The target is ribonuclease VapC from Halobacteria.

Target sequence: MTFLDTSAIIQYLRGDDSVRAYIEGREPWLTSTMCVFEVINGRLGSGDTDIVGVRQDFAGVQALDLNESVAIEAARLQDELIDDGDRLATADLLIAATARSTGDELVVADGDFETDALEAVMQVTNLRT

Starting minibinder: MSKLEIAERIMEKYLETAEDPSELEEEIAEKLERVIEIGKEKVERGEDLVLADFLLNEAIQGFAFLKNARSESELEFARRAAERLLSQ

Modelled complex:
Amino acid sequence: MTFLDTSAIIQYLRGDDSVRAYIEGREPWLTSTMCVFEVINGRLGSGDTDIVGVRQDFAGVQALDLNESVAIEAARLQDELIDDGDRLATADLLIAATARSTGDELVVADGDFETDALEAVMQVTNLRT
Amino acid sequence: MSKLEIAERIMEKYLETAEDPSELEEEIAEKLERVIEIGKEKVERGEDLVLADFLLNEAIQGFAFLKNARSESELEFARRAAERLLSQ
Repeated sequence: MTFLDTSAIIQYLRGDDSVRAYIEGREPWLTSTMCVFEVINGRLGSGDTDIVGVRQDFAGVQALDLNESVAIEAARLQDELIDDGDRLATADLLIAATARSTGDELVVADGDFETDALEAVMQVTNLRT
Repeated sequence: MSKLEIAERIMEKYLETAEDPSELEEEIAEKLERVIEIGKEKVERGEDLVLADFLLNEAIQGFAFLKNARSESELEFARRAAERLLSQ
């Protein structure tokens, strides 16, 4: 089971070979509803975007909701990170908490992602290192 | 893979890895299993599919929360959440 962040979904949709090779065979693919918005947001234009069509391009990725259990897990995760001298921005924190609670591994494809901070407290793989 | 299949896999993973669960942890897991069965019946009948999706999502995140719970107050939160789902 693999949890894909926004960057991993974007690179998958672009046909990136390393991302596709890594996540194929690691089904089911999960994400956060925050990541669903962020992927769609990157394709917005003049107000005529087929929003549901964009979502269907990654229909194989099942989105989990932001609920109170995720909010509590996010608070717990941030508390652990602060103890280590780190802190994530709210959006990244909520995505990571969703992944830590429900996915076996968070997969990112973003060279700017703070992978080192999260490696101490969860399973995370950055395909852009 | 469907959200039902994901919920069943998360439940199975919890049951395989739980060691000597307390009576409260067993109660919560039993309630979440009932939530999955309710969602499954709705999916199989093609009825109340929005509610089925909600119940299955809540069960997935409920089992995940139960697995990661670190205190009796978090277990009590999980118990109340599971009870609210069964009263829907």

All structures and outcomes here are computed rather than measured, and real binding may differ.

## Variant 1

Weaker or stronger: the binder with F65M and F77Y?

Result: Weaker, by prediction, so the starting design remains the baseline, the best so far. Binder F65 rests on target S69 and I72, and binder F77 on target E68 and I72. The variant cannot be placed reliably, so disturbed packing is only an inference.

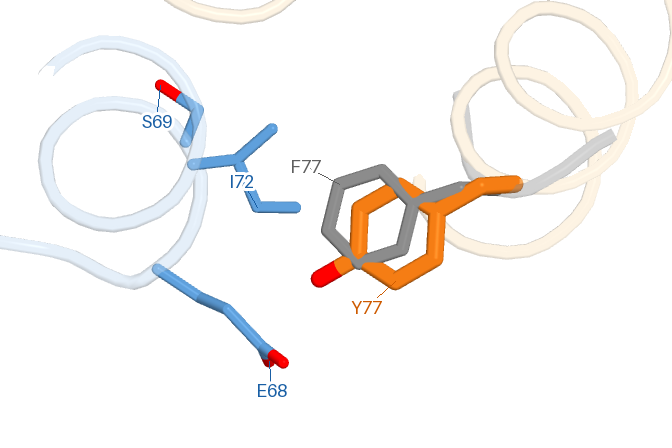
F77Y beside target E68, S69 and I72, with the old side chain gray, the new one orange and target residues blue. Here and below, any dashes link polar atoms that lie close in one sampled model; a bond that most other predictions lack is treated as absent in the text.

## Variant 2

Does E74W improve predicted binding?

Result: No, it is about the same. The binder trades a salt bridge with target R76 for packing against target I72 and R76, perhaps an even exchange. The baseline stays.

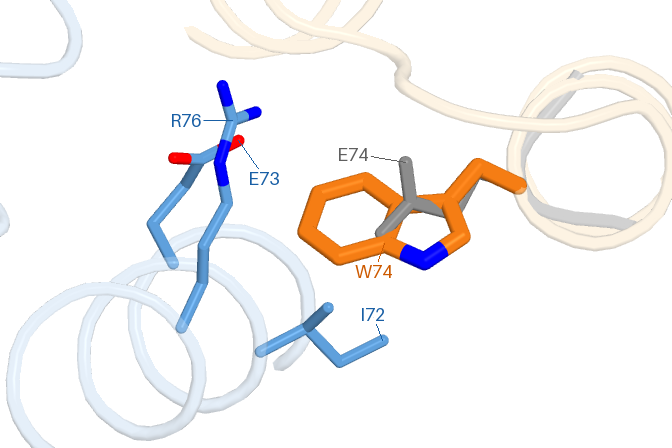
E74W beside target I72, E73 and R76.

## Variant 3

With E58I and R70L, would the binder hold on more firmly?

Result: No, less firmly in the model. Binder E58 hydrogen-bonds to target N67, and binder R70 pairs with target E80. Hydrophobic replacements can form neither link, though no dependable pose confirms this explanation.

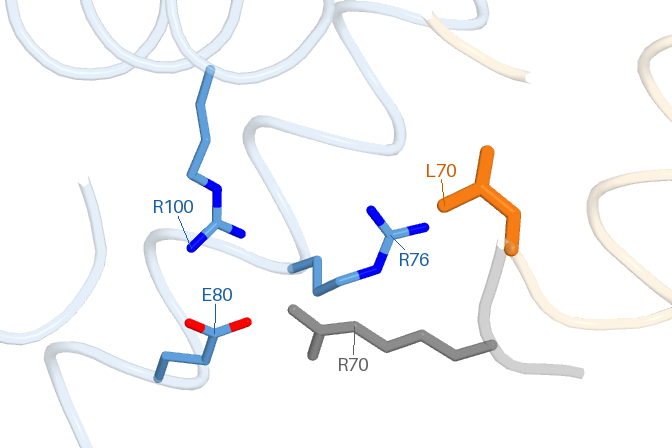
R70L beside target R76, E80 and R100.

## Variant 4

Can you say whether A64Q raises predicted binding?

Result: It doesn't; it lowers it. A64, on the binder's third helix, sits against target S101. Glutamine may be too bulky here, but its placement is uncertain.

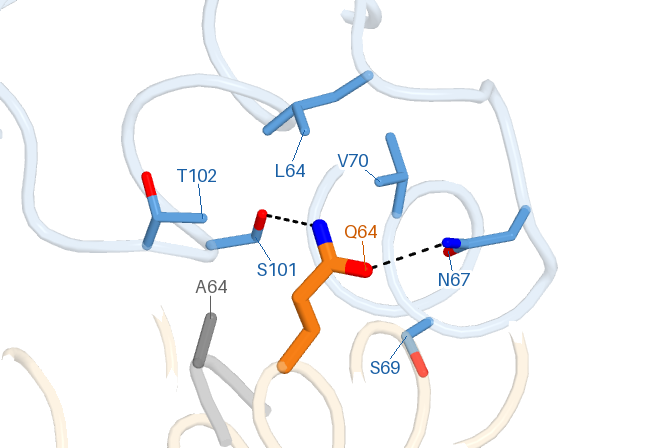
A64Q near target V70, S101 and T102.

## Variant 5

Is the binder with N57E weaker or stronger?

Result: Predicted to be weaker. Binder N57 hydrogen-bonds to the backbone of target D65. No clear pose emerges, but glutamate lacks asparagine's hydrogen-bond donor and may repel that acidic residue.

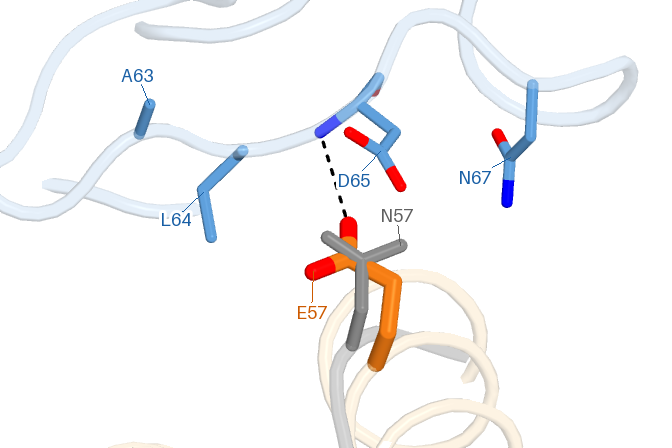
N57E near target L64, D65 and N67.

## Variant 6

Are K3A and Q61F together an improvement?

Result: No, a large predicted regression. Binder K3 hydrogen-bonds to the target's A63 backbone, and binder Q61 to the target's D65 backbone and N67. Neither new side chain can do this, and where they settle is unclear.

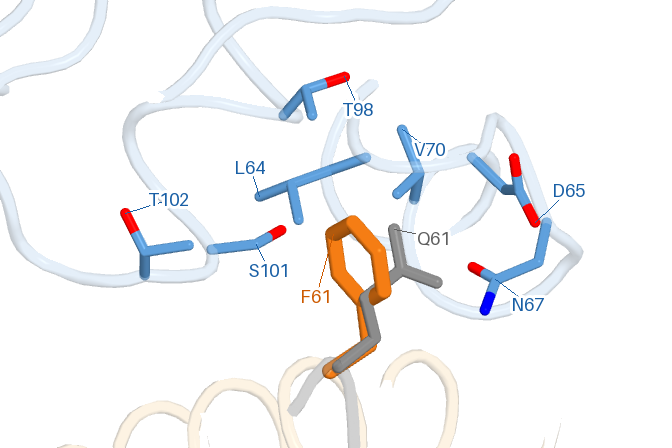
Q61F near target D65, N67 and V70.

## Variant 7

Would A64T with F77P give a firmer hold?

Result: No, a looser one is expected. Threonine may crowd target S101, while proline removes the ring lying on target E68 and I72 and may distort the binder's fourth helix. Without a reliable pose, both remain guesses.

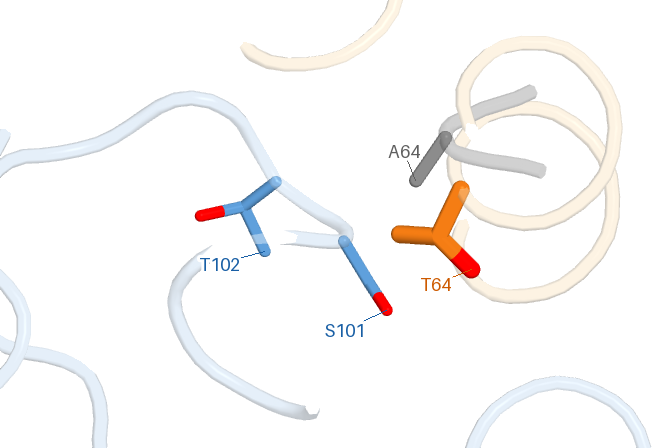
A64T beside target S101 and T102.

## Variant 8

Do R9N and Q61E raise binding?

Result: They don't; predicted binding falls. Binder R9 touches target M1 and hydrogen-bonds to the target's E27 backbone. Asparagine may fall short of them, and binder E61 may repel target D65, although the arrangement is unresolved.

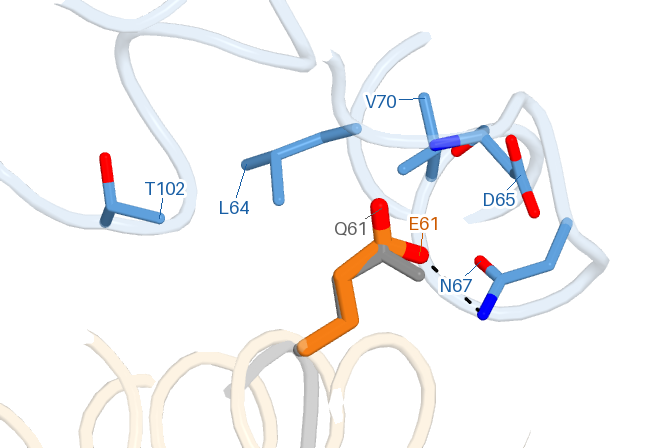
Q61E near target L64, D65 and N67.

## Variant 9

Weaker or stronger: N57Y combined with I60Y?

Result: Weaker, as modelled. Binder N57 and I60 lie against target D65 and L64, respectively. Two tyrosines may overfill this stretch, but the model offers no trustworthy placement.

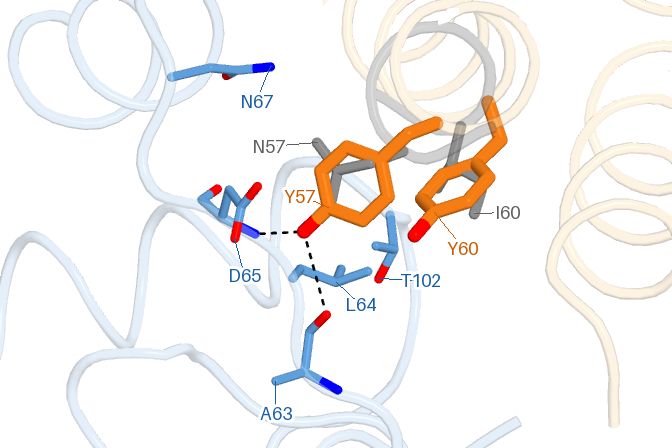
N57Y and I60Y near target L64 and D65.

## Variant 10

Does K3V represent an improvement?

Result: No, predicted binding regresses. Valine's side chain cannot replace lysine's hydrogen bond to the target's A63 backbone. That loss is a plausible cause, though the pose is uncertain. The baseline is still the starting design.

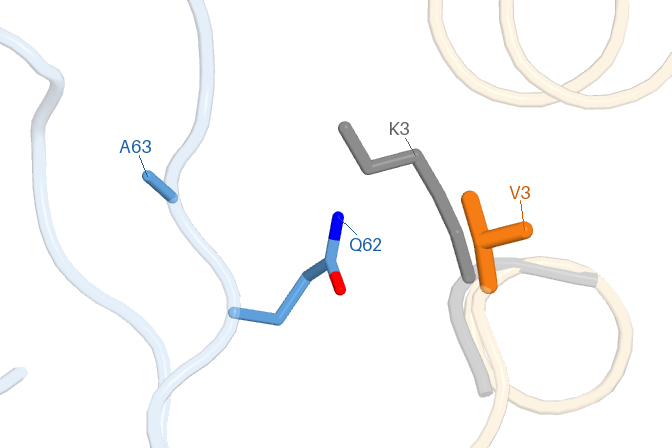
K3V beside target Q62 and A63.

## Variant 11

Given Q61L and A64G, would the binder grip more firmly?

Result: Yes, far more firmly by prediction, and this becomes the baseline. Binder position 61 exchanges hydrogen bonds with target D65 and N67 for packing against target V70. Glycine only grazes target S101, and binder N68 gains a hydrogen bond to target E73. Leucine may suit the hydrophobic surface while glycine lets the helix settle, but their contributions cannot be separated.

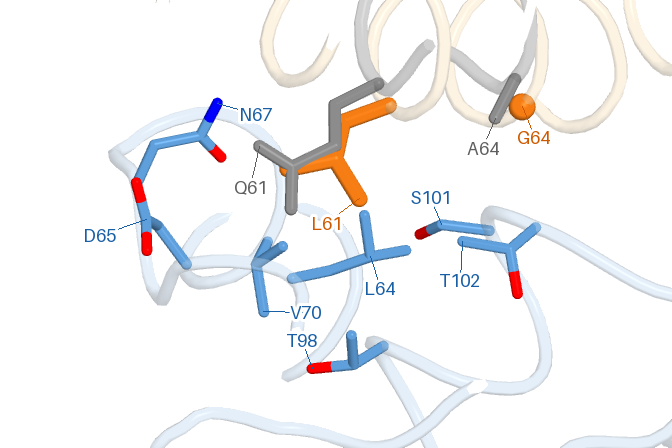
Q61L and A64G near target D65, N67, V70 and S101.

## Variant 12

Can you tell whether I6L with F77S raises binding?

Result: It doesn't; predicted binding drops sharply. In the baseline, binder I6 nestles among target M1, P28, L30 and Q62, while binder F77 covers target E68, S69 and I72. Both patches may suffer, though no convincing pose shows how.

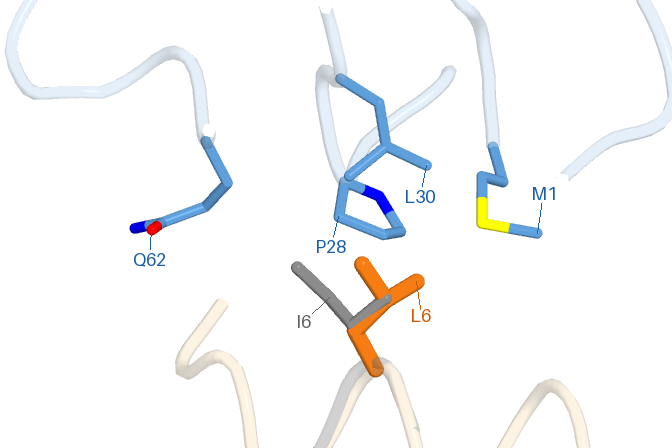
I6L, laid onto the earlier design's pose, near target M1, P28, L30 and Q62.

## Variant 13

Does R9I make the binder weaker or stronger?

Result: Stronger in the model, and the change joins the baseline. Arginine, on the binder's first helix, by now only skims target E27 and P28. Isoleucine packs against target M1, suggesting that a compact hydrophobic side chain suits this spot.

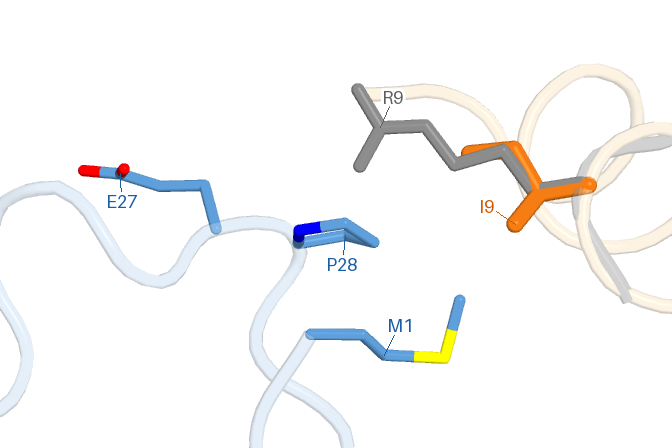
R9I beside target M1, E27 and P28.

## Variant 14

Is F77Q an improvement?

Result: No, a predicted regression. Phenylalanine lies across target E68, S69 and I72, whereas glutamine scarcely reaches E68 and I72. Made alone, this change suggests that the ring's broad contact with the target helix matters.

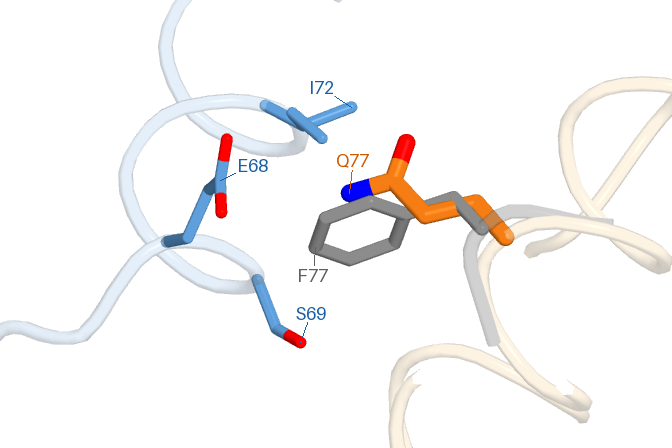
F77Q beside target E68, S69 and I72.

## Variant 15

Would K3Q and I6L tighten the binder's hold?

Result: No, the modelled hold loosens. Glutamine loses the bond to the target's A63 backbone and merely brushes target Q62. Leucine keeps target L30 but exchanges target P28 and Q62 for M1. Either change could be responsible.

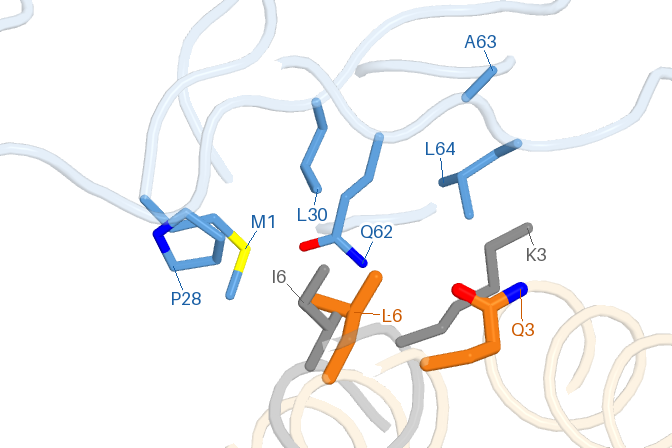
I6L and K3Q near target P28, L30, Q62 and A63.

## Variant 16

Do M1Q and R70I raise binding?

Result: They don't; predicted binding is flat, and the baseline stays. Binder position 1 lets go of target P28 and Q62. Binder loop position 70 loses its salt bridge to target E80, and binder N68 its backbone bond to target R76. Removing repulsion from target R76 and R100 may compensate.

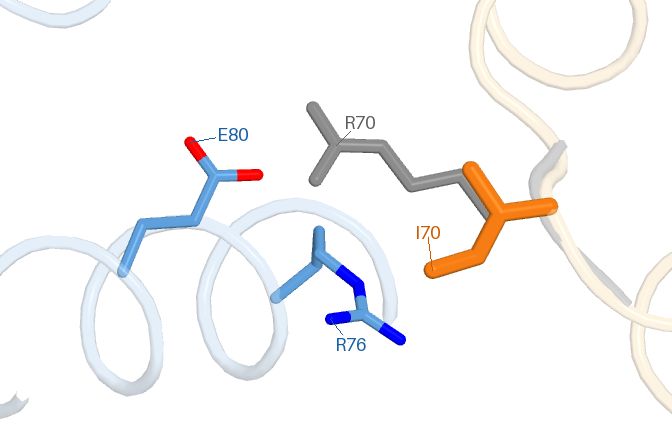
R70I beside target R76 and E80.

## Variant 17

Weaker or stronger: the binder carrying K67L and E74K?

Result: Far weaker, by prediction. Binder K67 hardly meets target G103, while binder E74 forms a salt bridge with target R76. Since tryptophan is tolerated at 74, repulsion from lysine seems likelier than the lost bridge alone. The pose is unresolved, however, and K67L may contribute.

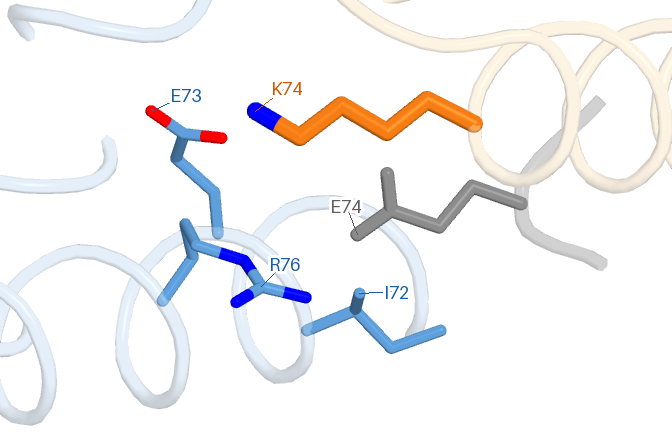
E74K beside target I72, E73 and R76.

## Variant 18

Do S2G and K3H improve binding?

Result: Yes, a predicted improvement, and both enter the baseline. Histidine keeps the bond to the target's A63 backbone, and glycine lightly touches target Q62 where serine had no steady contact. Binder M1 releases target P28 and Q62, but binder E5 now meets P28, and binder N57 adds packing on target L64 and a hydrogen bond to target D65. Together, the changes may reseat the binder.

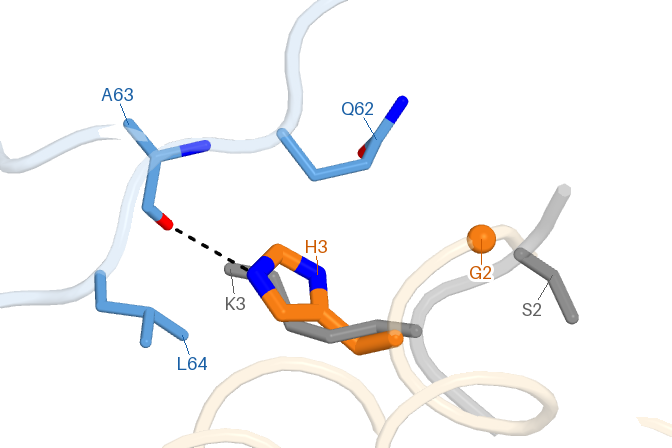
K3H and S2G near target Q62, A63 and L64.

## Variant 19

With I10T and L61N, would the binder hold more firmly?

Result: No, far less firmly in the model. Binder I10 rests on target M1 and T102, whereas threonine makes only glancing contact. Asparagine regains hydrogen bonds to target N67 and the D65 backbone and still touches target V70, but leaves target L64. Binder N57 also loses a bond to D65. The polar gains apparently cannot repay these losses.

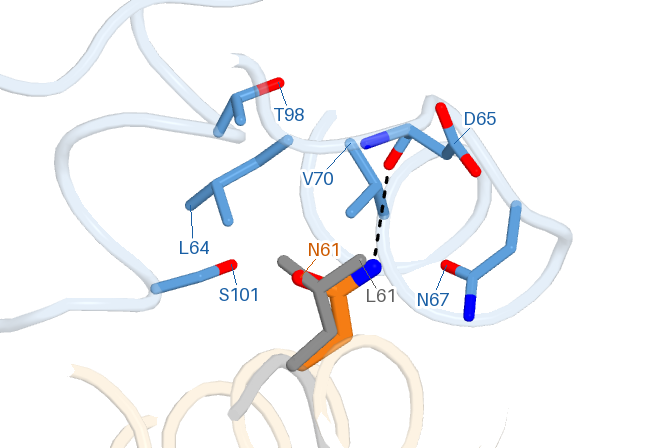
L61N near target L64, D65, N67 and V70.

## What the target wants

The best design carries S2G, K3H, R9I, Q61L and A64G, and is predicted to bind far better than the start.

Final sequence: MGHLEIAEIIMEKYLETAEDPSELEEEIAEKLERVIEIGKEKVERGEDLVLADFLLNEAILGFGFLKNARSESELEFARRAAERLLSQ

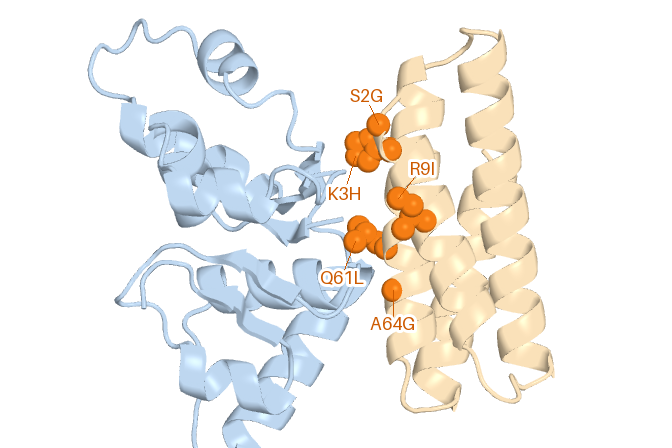
The final complex, with the target pale blue, the binder pale orange and side chains that differ from the start as orange spheres.

The predictions favor hydrophobic packing in three places. Binder I6, I9 and I10 cover the target's M1, P28, L30 and T102. Binder I60 and L61 cover the target's L64 and V70, with a small residue preferred at binder position 64. The aromatic binder residues F65 and F77 lie along the target helix around I72.

Around these patches, the predictions favor hydrogen-bond donors facing the target's backbone: binder H3 at target A63, and binder N57 at target D65. Binder N68 adds a bond to target E73, while binder positions 1, 70 and 74 tolerate some replacement.

Single changes in the binder argue against valine at 3, glutamate at 57 and glutamine at 64 or 77. Paired changes, with less certainty, also discourage leucine at 6, polar residues at 10 and 61, and a positive charge at 74, opposite target R76.